The binder covers a long, mostly helical surface of Ycf3, a bacterial photosystem I assembly protein. Tyrosines and small hydrophobic residues mark one end of this surface, and polar side chains, many of them asparagines, run along the rest.

The target sequence, which may be a single domain of the protein: MLYDSQGQYPKALPLYERALAIREASLGESHPSVATSLNNLAGLYKSQGQYPEALPLYERALAIREASLGESHPSVATSLNNLALLYKSQGQYPEALPLYERALAIREASLGESHPDVATSLNNLAGLYLSQGQYQEALPLVQRALNIMKDILGAAHPNTVIIANNLDYVKKHIK

The starting design, a 74-residue minibinder with three helices and a short C-terminal loop: SFKEELEAFEDALEEIMASDEGDDEQLENLSFLQAKLLVFLDEAKNEKERKEVRDLINKVDAIIEKAEREYNFQ

Predicted structure:
Amino acid sequence: MLYDSQGQYPKALPLYERALAIREASLGESHPSVATSLNNLAGLYKSQGQYPEALPLYERALAIREASLGESHPSVATSLNNLALLYKSQGQYPEALPLYERALAIREASLGESHPDVATSLNNLAGLYLSQGQYQEALPLVQRALNIMKDILGAAHPNTVIIANNLDYVKKHIK
Amino acid sequence: SFKEELEAFEDALEEIMASDEGDDEQLENLSFLQAKLLVFLDEAKNEKERKEVRDLINKVDAIIEKAEREYNFQ
Repeated sequence: MLYDSQGQYPKALPLYERALAIREASLGESHPSVATSLNNLAGLYKSQGQYPEALPLYERALAIREASLGESHPSVATSLNNLALLYKSQGQYPEALPLYERALAIREASLGESHPDVATSLNNLAGLYLSQGQYQEALPLVQRALNIMKDILGAAHPNTVIIANNLDYVKKHIK
Repeated sequence: SFKEELEAFEDALEEIMASDEGDDEQLENLSFLQAKLLVFLDEAKNEKERKEVRDLINKVDAIIEKAEREYNFQ
């Protein structure tokens, strides 16, 4: 059924490279669907700890989406979050910060301040501050994210519980 | 046959989406499925078949975009 690692296709990396090449050849190197394939390949590199290989792929995906969809398109926010997470994973917090901030601003402007995607961006930005021990900066972001998710998903939903735990953690460290 | 292979891809997608696997594993499985679908698209013999595969690829792409938003939630 699936052609995963069971012998019908080579290892995942060559498959993702072939998929990218197919899209580039059929749609052109600057098509938005190429950005999706670039993100998939970058994600594979990131999962294997190959951050130097992932970085230019995420950057290229971002550039394609900015040029083809506009700098304030929600897909650009997703690309910014991916790039920010890569920097954060390497402890490069100053590089991640403006990317998360821009992603949040895009989502707020395009989707509204109480949209679930905004709550995700708030939680991600708070997580970056928490990684640096900046609890005062994280507090309002986590609280706002929690309020949105409680309202949409309910207090018992796993994602709401995760944010509630983050809030408890933040409050504990401010004292 | 083409129809059987296409149905197998659709079943695989349903299995991935029904799985209780972690968010990281789900995104990897979706990405792998999308890559296999692109190879399958390249092998399609006529525009009717290409359209059917492309429609499924577009569906999987949208699911991946949504999963990427949720994956970064933590």

All structures and binding outcomes here are computed estimates, and none has been measured. Each variant is built on and compared with the template, the best design up to that point.

## Variant 1: position 73

What does Phe73→His do in the binder's terminal loop?

Prediction: The effect is strongly negative. Phe73 rests against the target's Thr120, Met149, Asn159 and Ile163, whereas the histidine variant cannot be placed reliably. A smaller, more polar ring probably suits this partly hydrophobic patch poorly. The starting design remains the template.

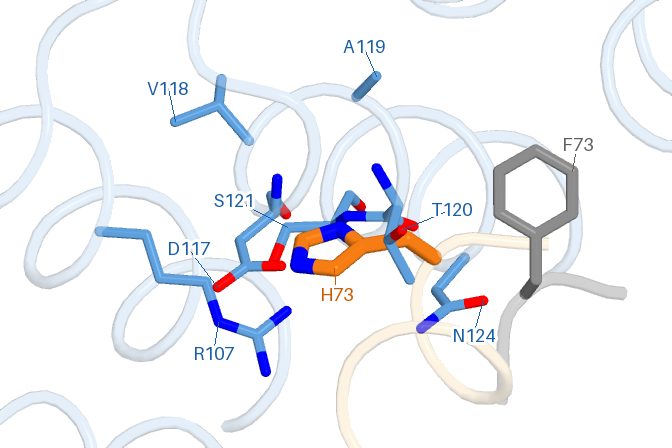
Phe73→His, overlaid on the template's pose near target Asp117, Thr120 and Asn124, with the old side chain gray, the new one orange and target residues blue. The close-ups each come from a single predicted structure, whose polar contacts are dashed; the description keeps to bonds found in a majority of the models.

## Variant 2: position 72

How does Asn72→Val, one step back along the loop, compare?

Prediction: It ranks better and becomes the template. Asn72 only grazes the target, while valine settles against its Asn123, Asn159, Ile162 and Ile163. The binder's Phe73 now lies against target Asn124. Covering the isoleucines with a compact nonpolar group plausibly accounts for the gain.

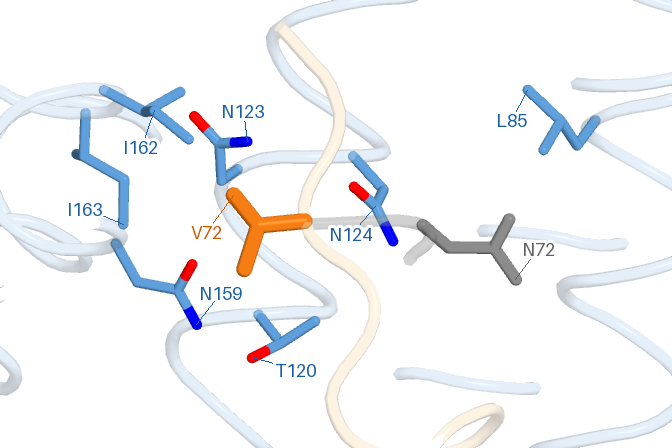
Asn72→Val among target Asn123, Asn159, Ile162 and Ile163.

## Variant 3: helices and loop

What follows from combining Leu38→Trp in helix 2, Asp61→Glu in helix 3, and Val72→Leu and Phe73→Trp in the loop?

Prediction: Affinity falls sharply, and the set is discarded. In the template, Leu38 meets the target's Ala19 and Arg23, Asp61 forms a salt bridge with that arginine, and the loop pair sits around target Asn123. No dependable binding arrangement emerges for the variant. Every replacement is larger, so crowding is plausible, but no single mutation can be blamed.

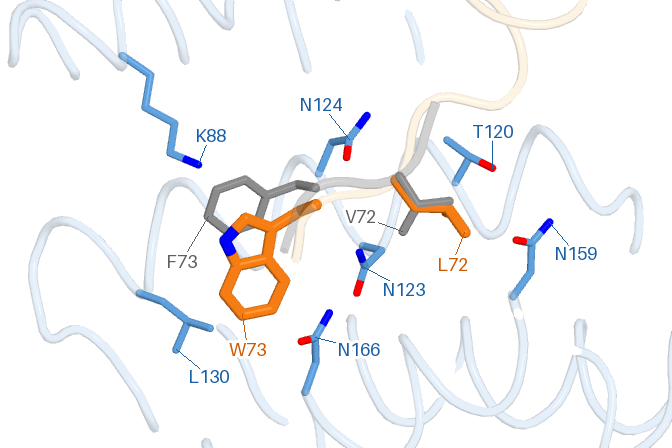
Phe73→Trp and Val72→Leu near target Lys88, Asn123, Asn124 and Asn159.

## Variant 4: position 57

Where does Ile57→Tyr, in helix 3, leave the design?

Prediction: It ranks far worse, and the template keeps isoleucine. Ile57 only brushes the target's Arg23, yet tyrosine leaves the complex uncertain. So light a contact does not explain the loss; the ring might disturb neighbors around that arginine or the binder's own packing.

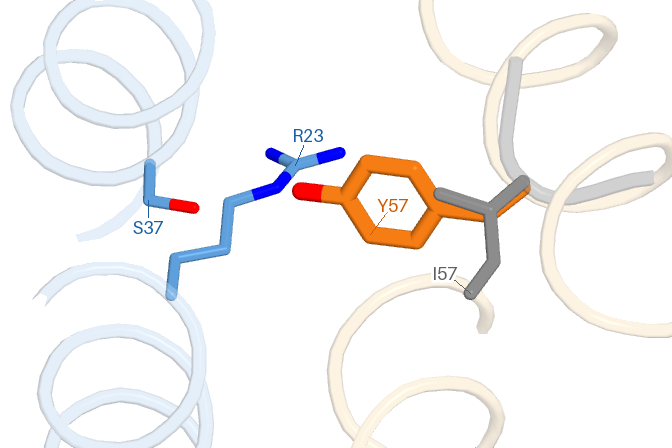
Ile57→Tyr, overlaid on the template's pose beside target Arg23 and Ser37.

## Variant 5: position 9

What about Phe9→His in helix 1?

Prediction: The ranking is essentially unchanged. Neither ring makes lasting contact with the target, which fits a position with little part in the interface. Phe9 stays.

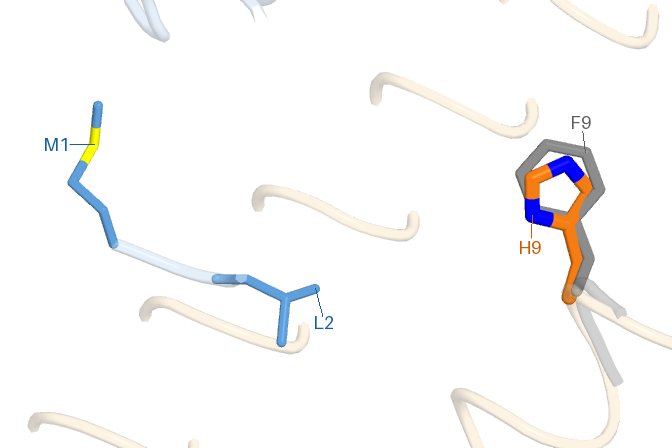
Phe9→His with target Met1 and Leu2.

## Variant 6: position 68

How does the design respond to Glu68→Val in helix 3?

Prediction: The effect is large and negative. Glu68 lies loosely near the target's Asn39, Arg65, Thr78 and Asn82, and with valine the binder finds no convincing position. These polar surroundings may favor a flexible, charged side chain, and valine is also a poorer helix former. Glutamate is retained.

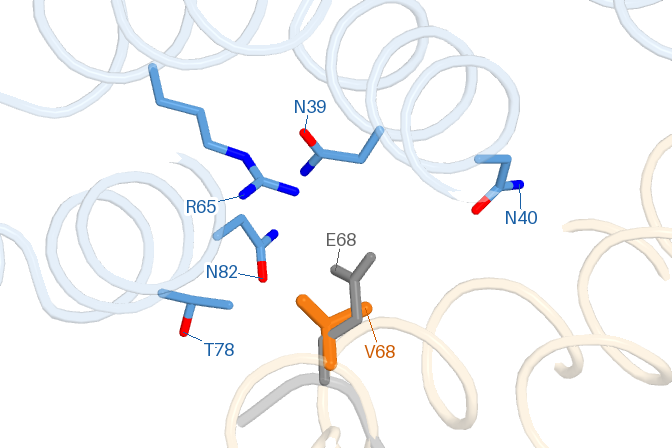
Glu68→Val, overlaid on the template's pose near target Asn39, Arg65, Thr78 and Asn82.

## Variant 7: across the helices

What comes of Ala8→His in helix 1, Phe32→Leu and Val39→Ala in helix 2, and Glu70→Asp in helix 3?

Prediction: Affinity falls, and none is kept. Leu32 holds the target's Ala12 and Tyr16 but gives up Tyr3 and Leu15. Ala39 loses valine's close fit against target Leu15 and Arg18, Asp70 brings negative charge near target Asp117, and His8 has no steady partner. New contacts from Leu38 to target Ile22 and from Glu65 to target Ser75 accompany these losses. Thinner packing and repulsion could both contribute.

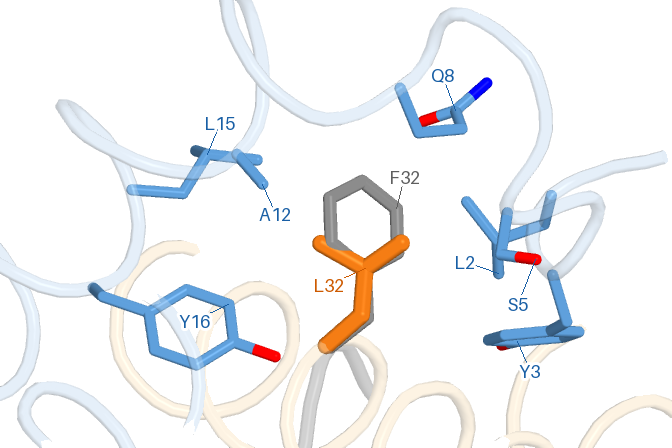
Phe32→Leu near target Tyr3, Ala12, Leu15 and Tyr16.

## Variant 8: position 32

What happens when Phe32→Tyr adds a hydroxyl in helix 2?

Prediction: The effect is positive, and Tyr32 is carried forward. Like phenylalanine, it nestles against the target's Tyr3, Leu15 and Tyr16, and its backbone hydrogen-bonds to Tyr16. Contact with target Ala12 drops away and no new bond appears, so the contacts do not explain the improvement.

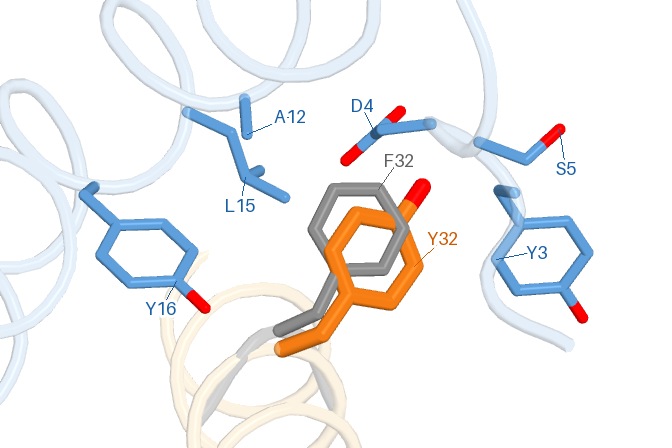
Phe32→Tyr near target Tyr3, Leu15 and Tyr16.

## Variant 9: helices 2 and 3

How do Tyr32→Phe, Leu38→Trp and Glu43→Asp in helix 2 fare together with Glu65→Ala in helix 3?

Prediction: The variant ranks much worse and is dropped. Its placement on the target is unreliable. Alanine cannot supply Glu65's hydrogen bond to target Ser75, and tryptophan may overfill Leu38's place by target Ala19 and Arg23. Glu43 only skims target Arg18, and earlier templates accommodate Phe32. Trp38 also appears in variant 3, which makes it a suspect, though it is never tested alone.

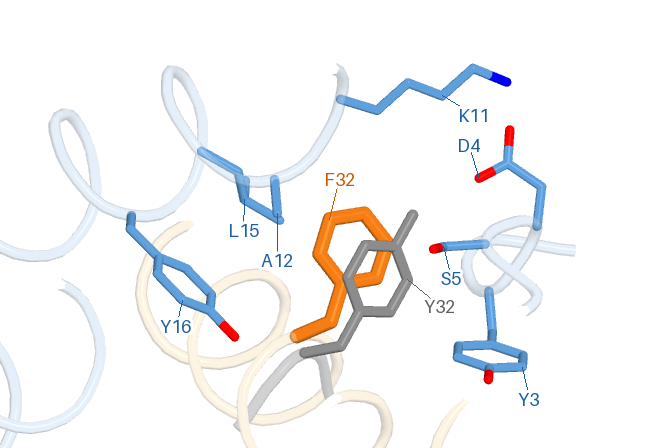
Tyr32→Phe near target Tyr3, Ala12, Leu15 and Tyr16.

## Variant 10: position 32

What does Tyr32→Leu do by itself?

Prediction: Affinity holds about level, and tyrosine stays. Leucine keeps the packing and backbone hydrogen bond with target Tyr16 but leaves target Tyr3 and Leu15. The binder's Val39 picks up Leu15, perhaps compensating, while its Gln34 loses a hydrogen bond to target Asn40. An aromatic ring seems dispensable here, suggesting that variant 7's decline involves its other mutations.

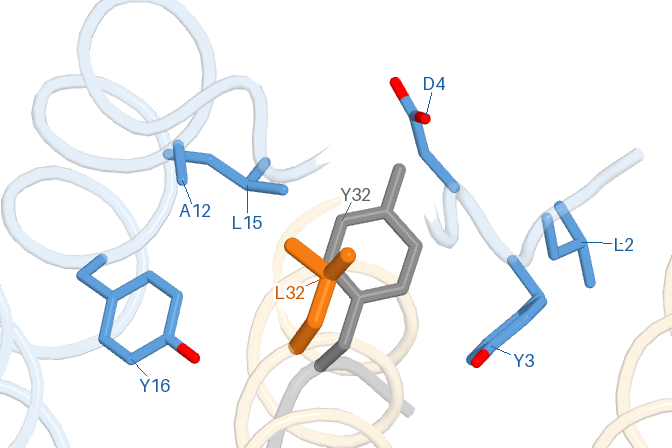
Tyr32→Leu near target Tyr3, Leu15 and Tyr16.

## Variant 11: position 69

What is the effect of Arg69→Lys, which keeps a positive charge in helix 3?

Prediction: Affinity drops steeply, so arginine remains. Arg69 lies against the target's Asp117 and forms a salt bridge with it, whereas lysine hardly reaches it. The binder also loses Gln34's hydrogen bond to target Ser37 and Val72's contact with target Ile162, though Glu68 gains a salt bridge to target Arg65. Arginine's reach and broad guanidinium group appear to matter beyond charge alone.

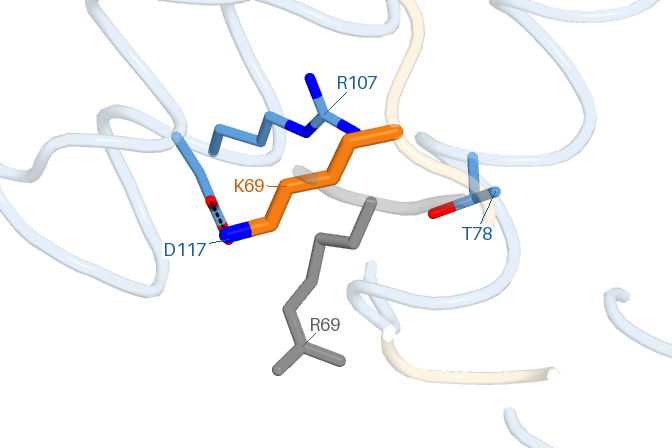
Arg69→Lys with target Thr78, Arg107 and Asp117.

## Variant 12: position 35

How much difference does Ala35→Ser make in helix 2?

Prediction: The variant ranks worse, and Ala35 is kept. Both residues sit against the target's Leu15 and Tyr16. With the partners unchanged, the likely cost is burying a hydroxyl on a nonpolar surface without a hydrogen bond to the target.

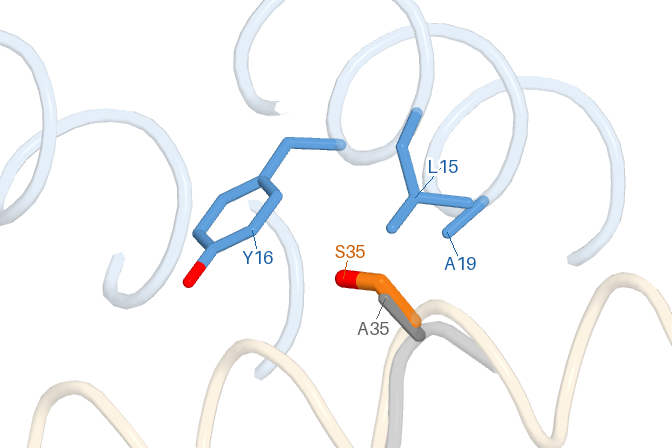
Ala35→Ser beside target Leu15, Tyr16 and Ala19.

## Variant 13: position 34

What about Gln34→Ser, also in helix 2?

Prediction: The effect is roughly neutral, and the template stands. Glutamine hydrogen-bonds to the target's Ser37 and Asn40, while serine just grazes Asn40. The binder's Glu68 also loses contact with target Thr78. The hydrogen bonds may add little because water can satisfy these polar groups about as well.

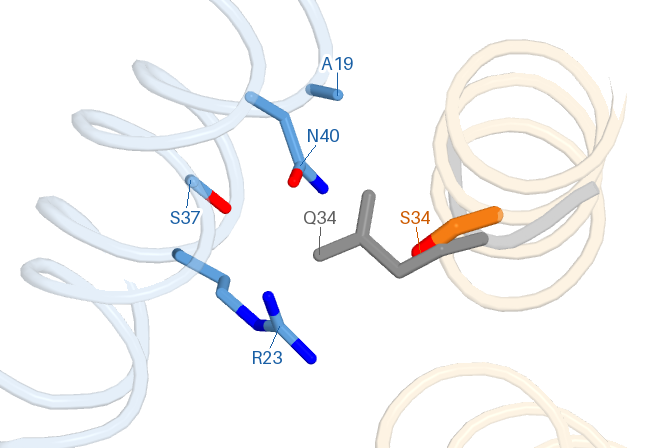
Gln34→Ser near target Arg23, Ser37 and Asn40.

## Variant 14: position 73

What does Phe73→His do in a template carrying Tyr32 and Val72?

Prediction: Affinity rises, and His73 joins the template. Phenylalanine here lies against the target's Lys88 and Gly127, with backbone hydrogen bonds to Asn123, Asn124 and Asn166. Histidine instead tucks among target Asn81, Leu85, Tyr100 and Asn124, keeps the backbone bond to Asn124 and adds a hydrogen bond to Tyr100. The same mutation ranks far worse in variant 1. Val72 has probably repositioned the loop, bringing a site suited to a polar ring within reach.

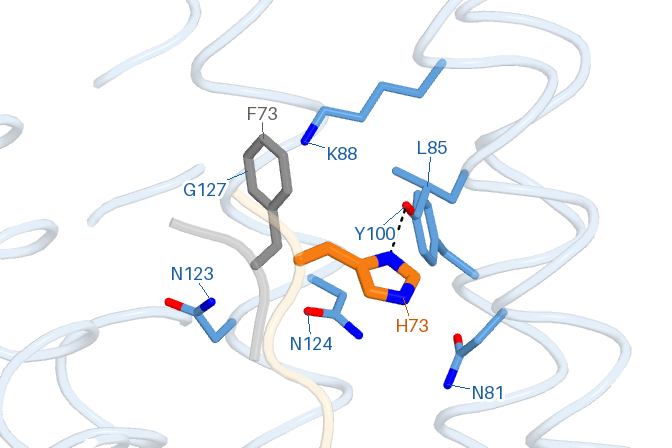
Phe73→His among target Asn81, Leu85, Tyr100 and Asn124.

## Variant 15: position 68

How does Glu68→Tyr compare in helix 3?

Prediction: It ranks far below the template and is set aside. Glu68 rests against the target's Thr78, but tyrosine yields no trustworthy complex. Both a small branched residue and a large aromatic one now fare badly here, consistent with a preference for glutamate's charge or flexibility.

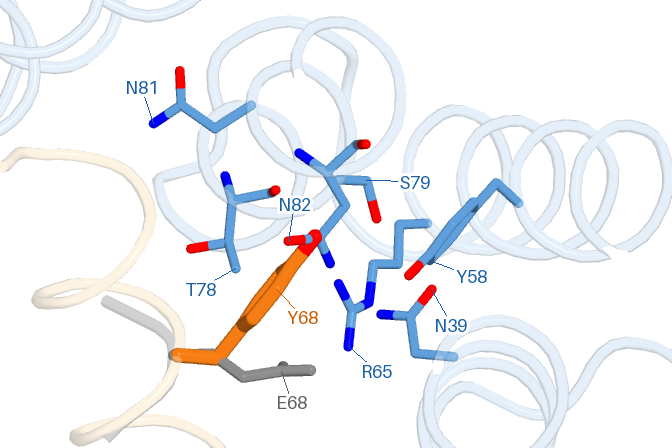
Glu68→Tyr, overlaid on the template's pose near target Arg65, Thr78 and Asn82.

## Variant 16: position 36

What follows from Lys36→Ile in helix 2?

Prediction: The effect is negative, so lysine stays. Either side chain touches the target's Leu15, and the variant even adds a backbone hydrogen bond between binder Glu28 and target Tyr16. The contacts leave the decline unexplained, although lysine may better suit a partly exposed helical position.

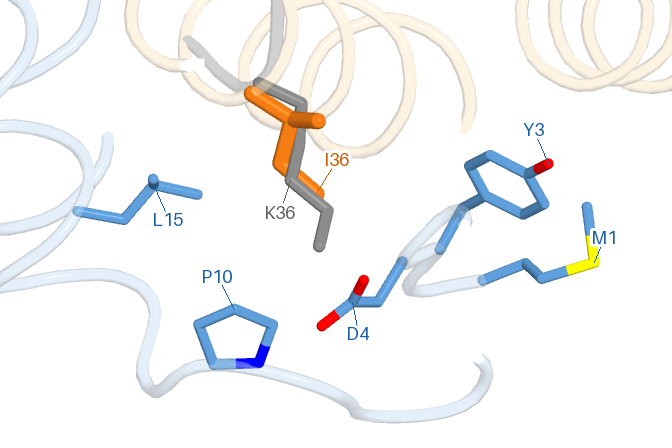
Lys36→Ile near target Tyr3, Asp4 and Leu15.

## Variant 17: position 32

How does the design take Tyr32→Trp?

Prediction: Affinity falls a long way, and Tyr32 remains. Tyrosine fits against the target's Tyr3 and Leu15, with its backbone bonded to Tyr16; with tryptophan, the binder's position is unresolved. Since leucine, phenylalanine and tyrosine are all accommodated, the double ring probably exceeds the available space.

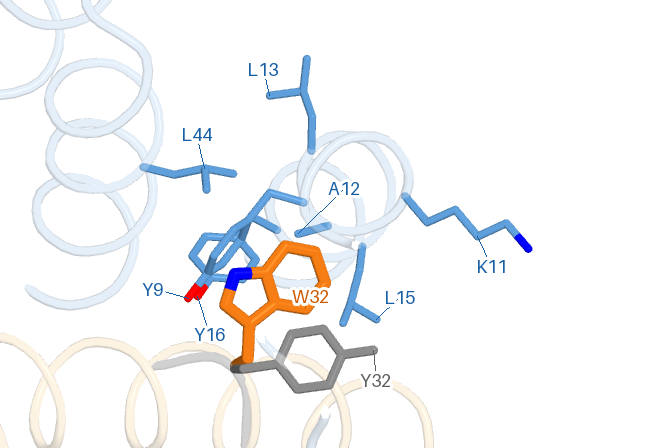
Tyr32→Trp, overlaid on the template's pose near target Ala12, Leu15 and Tyr16.

## Variant 18: helix 2 and loop

What results from Glu28→Gln, Gln34→Asp and Asp42→Thr in helix 2, together with Tyr71→Arg in the loop?

Prediction: The variant ranks better, and all four mutations are adopted. Gln28 preserves contact with the target's Tyr9. Asp34 trades a hydrogen bond to target Ser37 for a salt bridge with Arg23, while Thr42 stays against target Ile22 but forfeits the salt bridge to Arg18. Arg71 replaces a lightly touching tyrosine and sits near the like charge of target Lys46. The binder's Arg69 gains a backbone hydrogen bond to target Arg107. The new salt bridge may help, but no mutation's share is isolated.

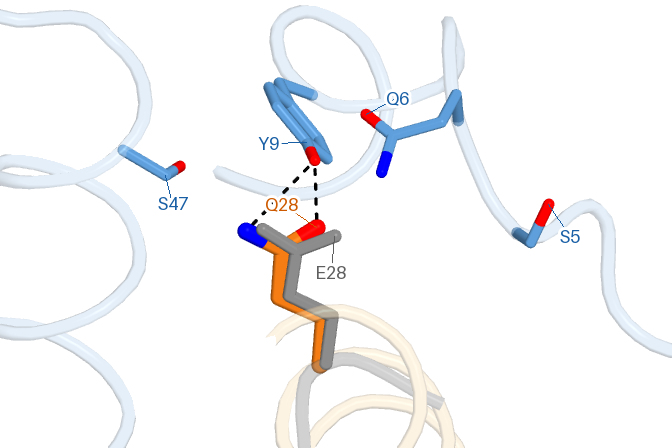
Glu28→Gln near target Gln6, Tyr9 and Ser47.

## What the target wants

Variant 18 is the best design overall, ranking far better than the start, with a confidently predicted interface. It carries Glu28→Gln, Phe32→Tyr, Gln34→Asp, Asp42→Thr, Tyr71→Arg, Asn72→Val and Phe73→His.

Its sequence: SFKEELEAFEDALEEIMASDEGDDEQLQNLSYLDAKLLVFLTEAKNEKERKEVRDLINKVDAIIEKAERERVHQ

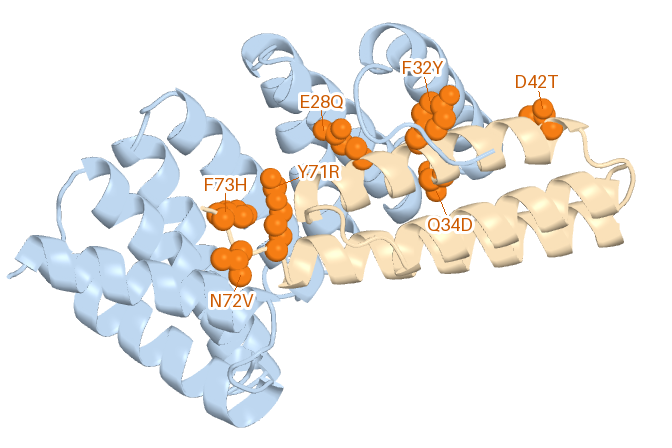
The final complex, with the target pale blue, the binder pale orange and side chains that differ from the start as orange spheres.

On helix 2, the predictions favor nonpolar packing around the target's Leu15 and Tyr16, with tyrosine or leucine at binder position 32 and alanine at 35. Lysine is preferred to isoleucine at 36. The binder's Leu38 covers target Ala19, Ile22 and Arg23, and its Asp34 and Asp61 pair with that arginine, although these residues are not tested singly.

On helix 3, they favor arginine at 69, facing target Asp117, and glutamate at 68. In the loop, they favor a compact hydrophobic valine at 72 and, with that in place, histidine at 73, bonded to target Tyr100.

The predictions argue against added bulk at 32 and 57, a hydroxyl at 35, valine or tyrosine at 68, and lysine at 69. Tryptophan at 38 deserves caution, though the evidence comes only from combined mutations.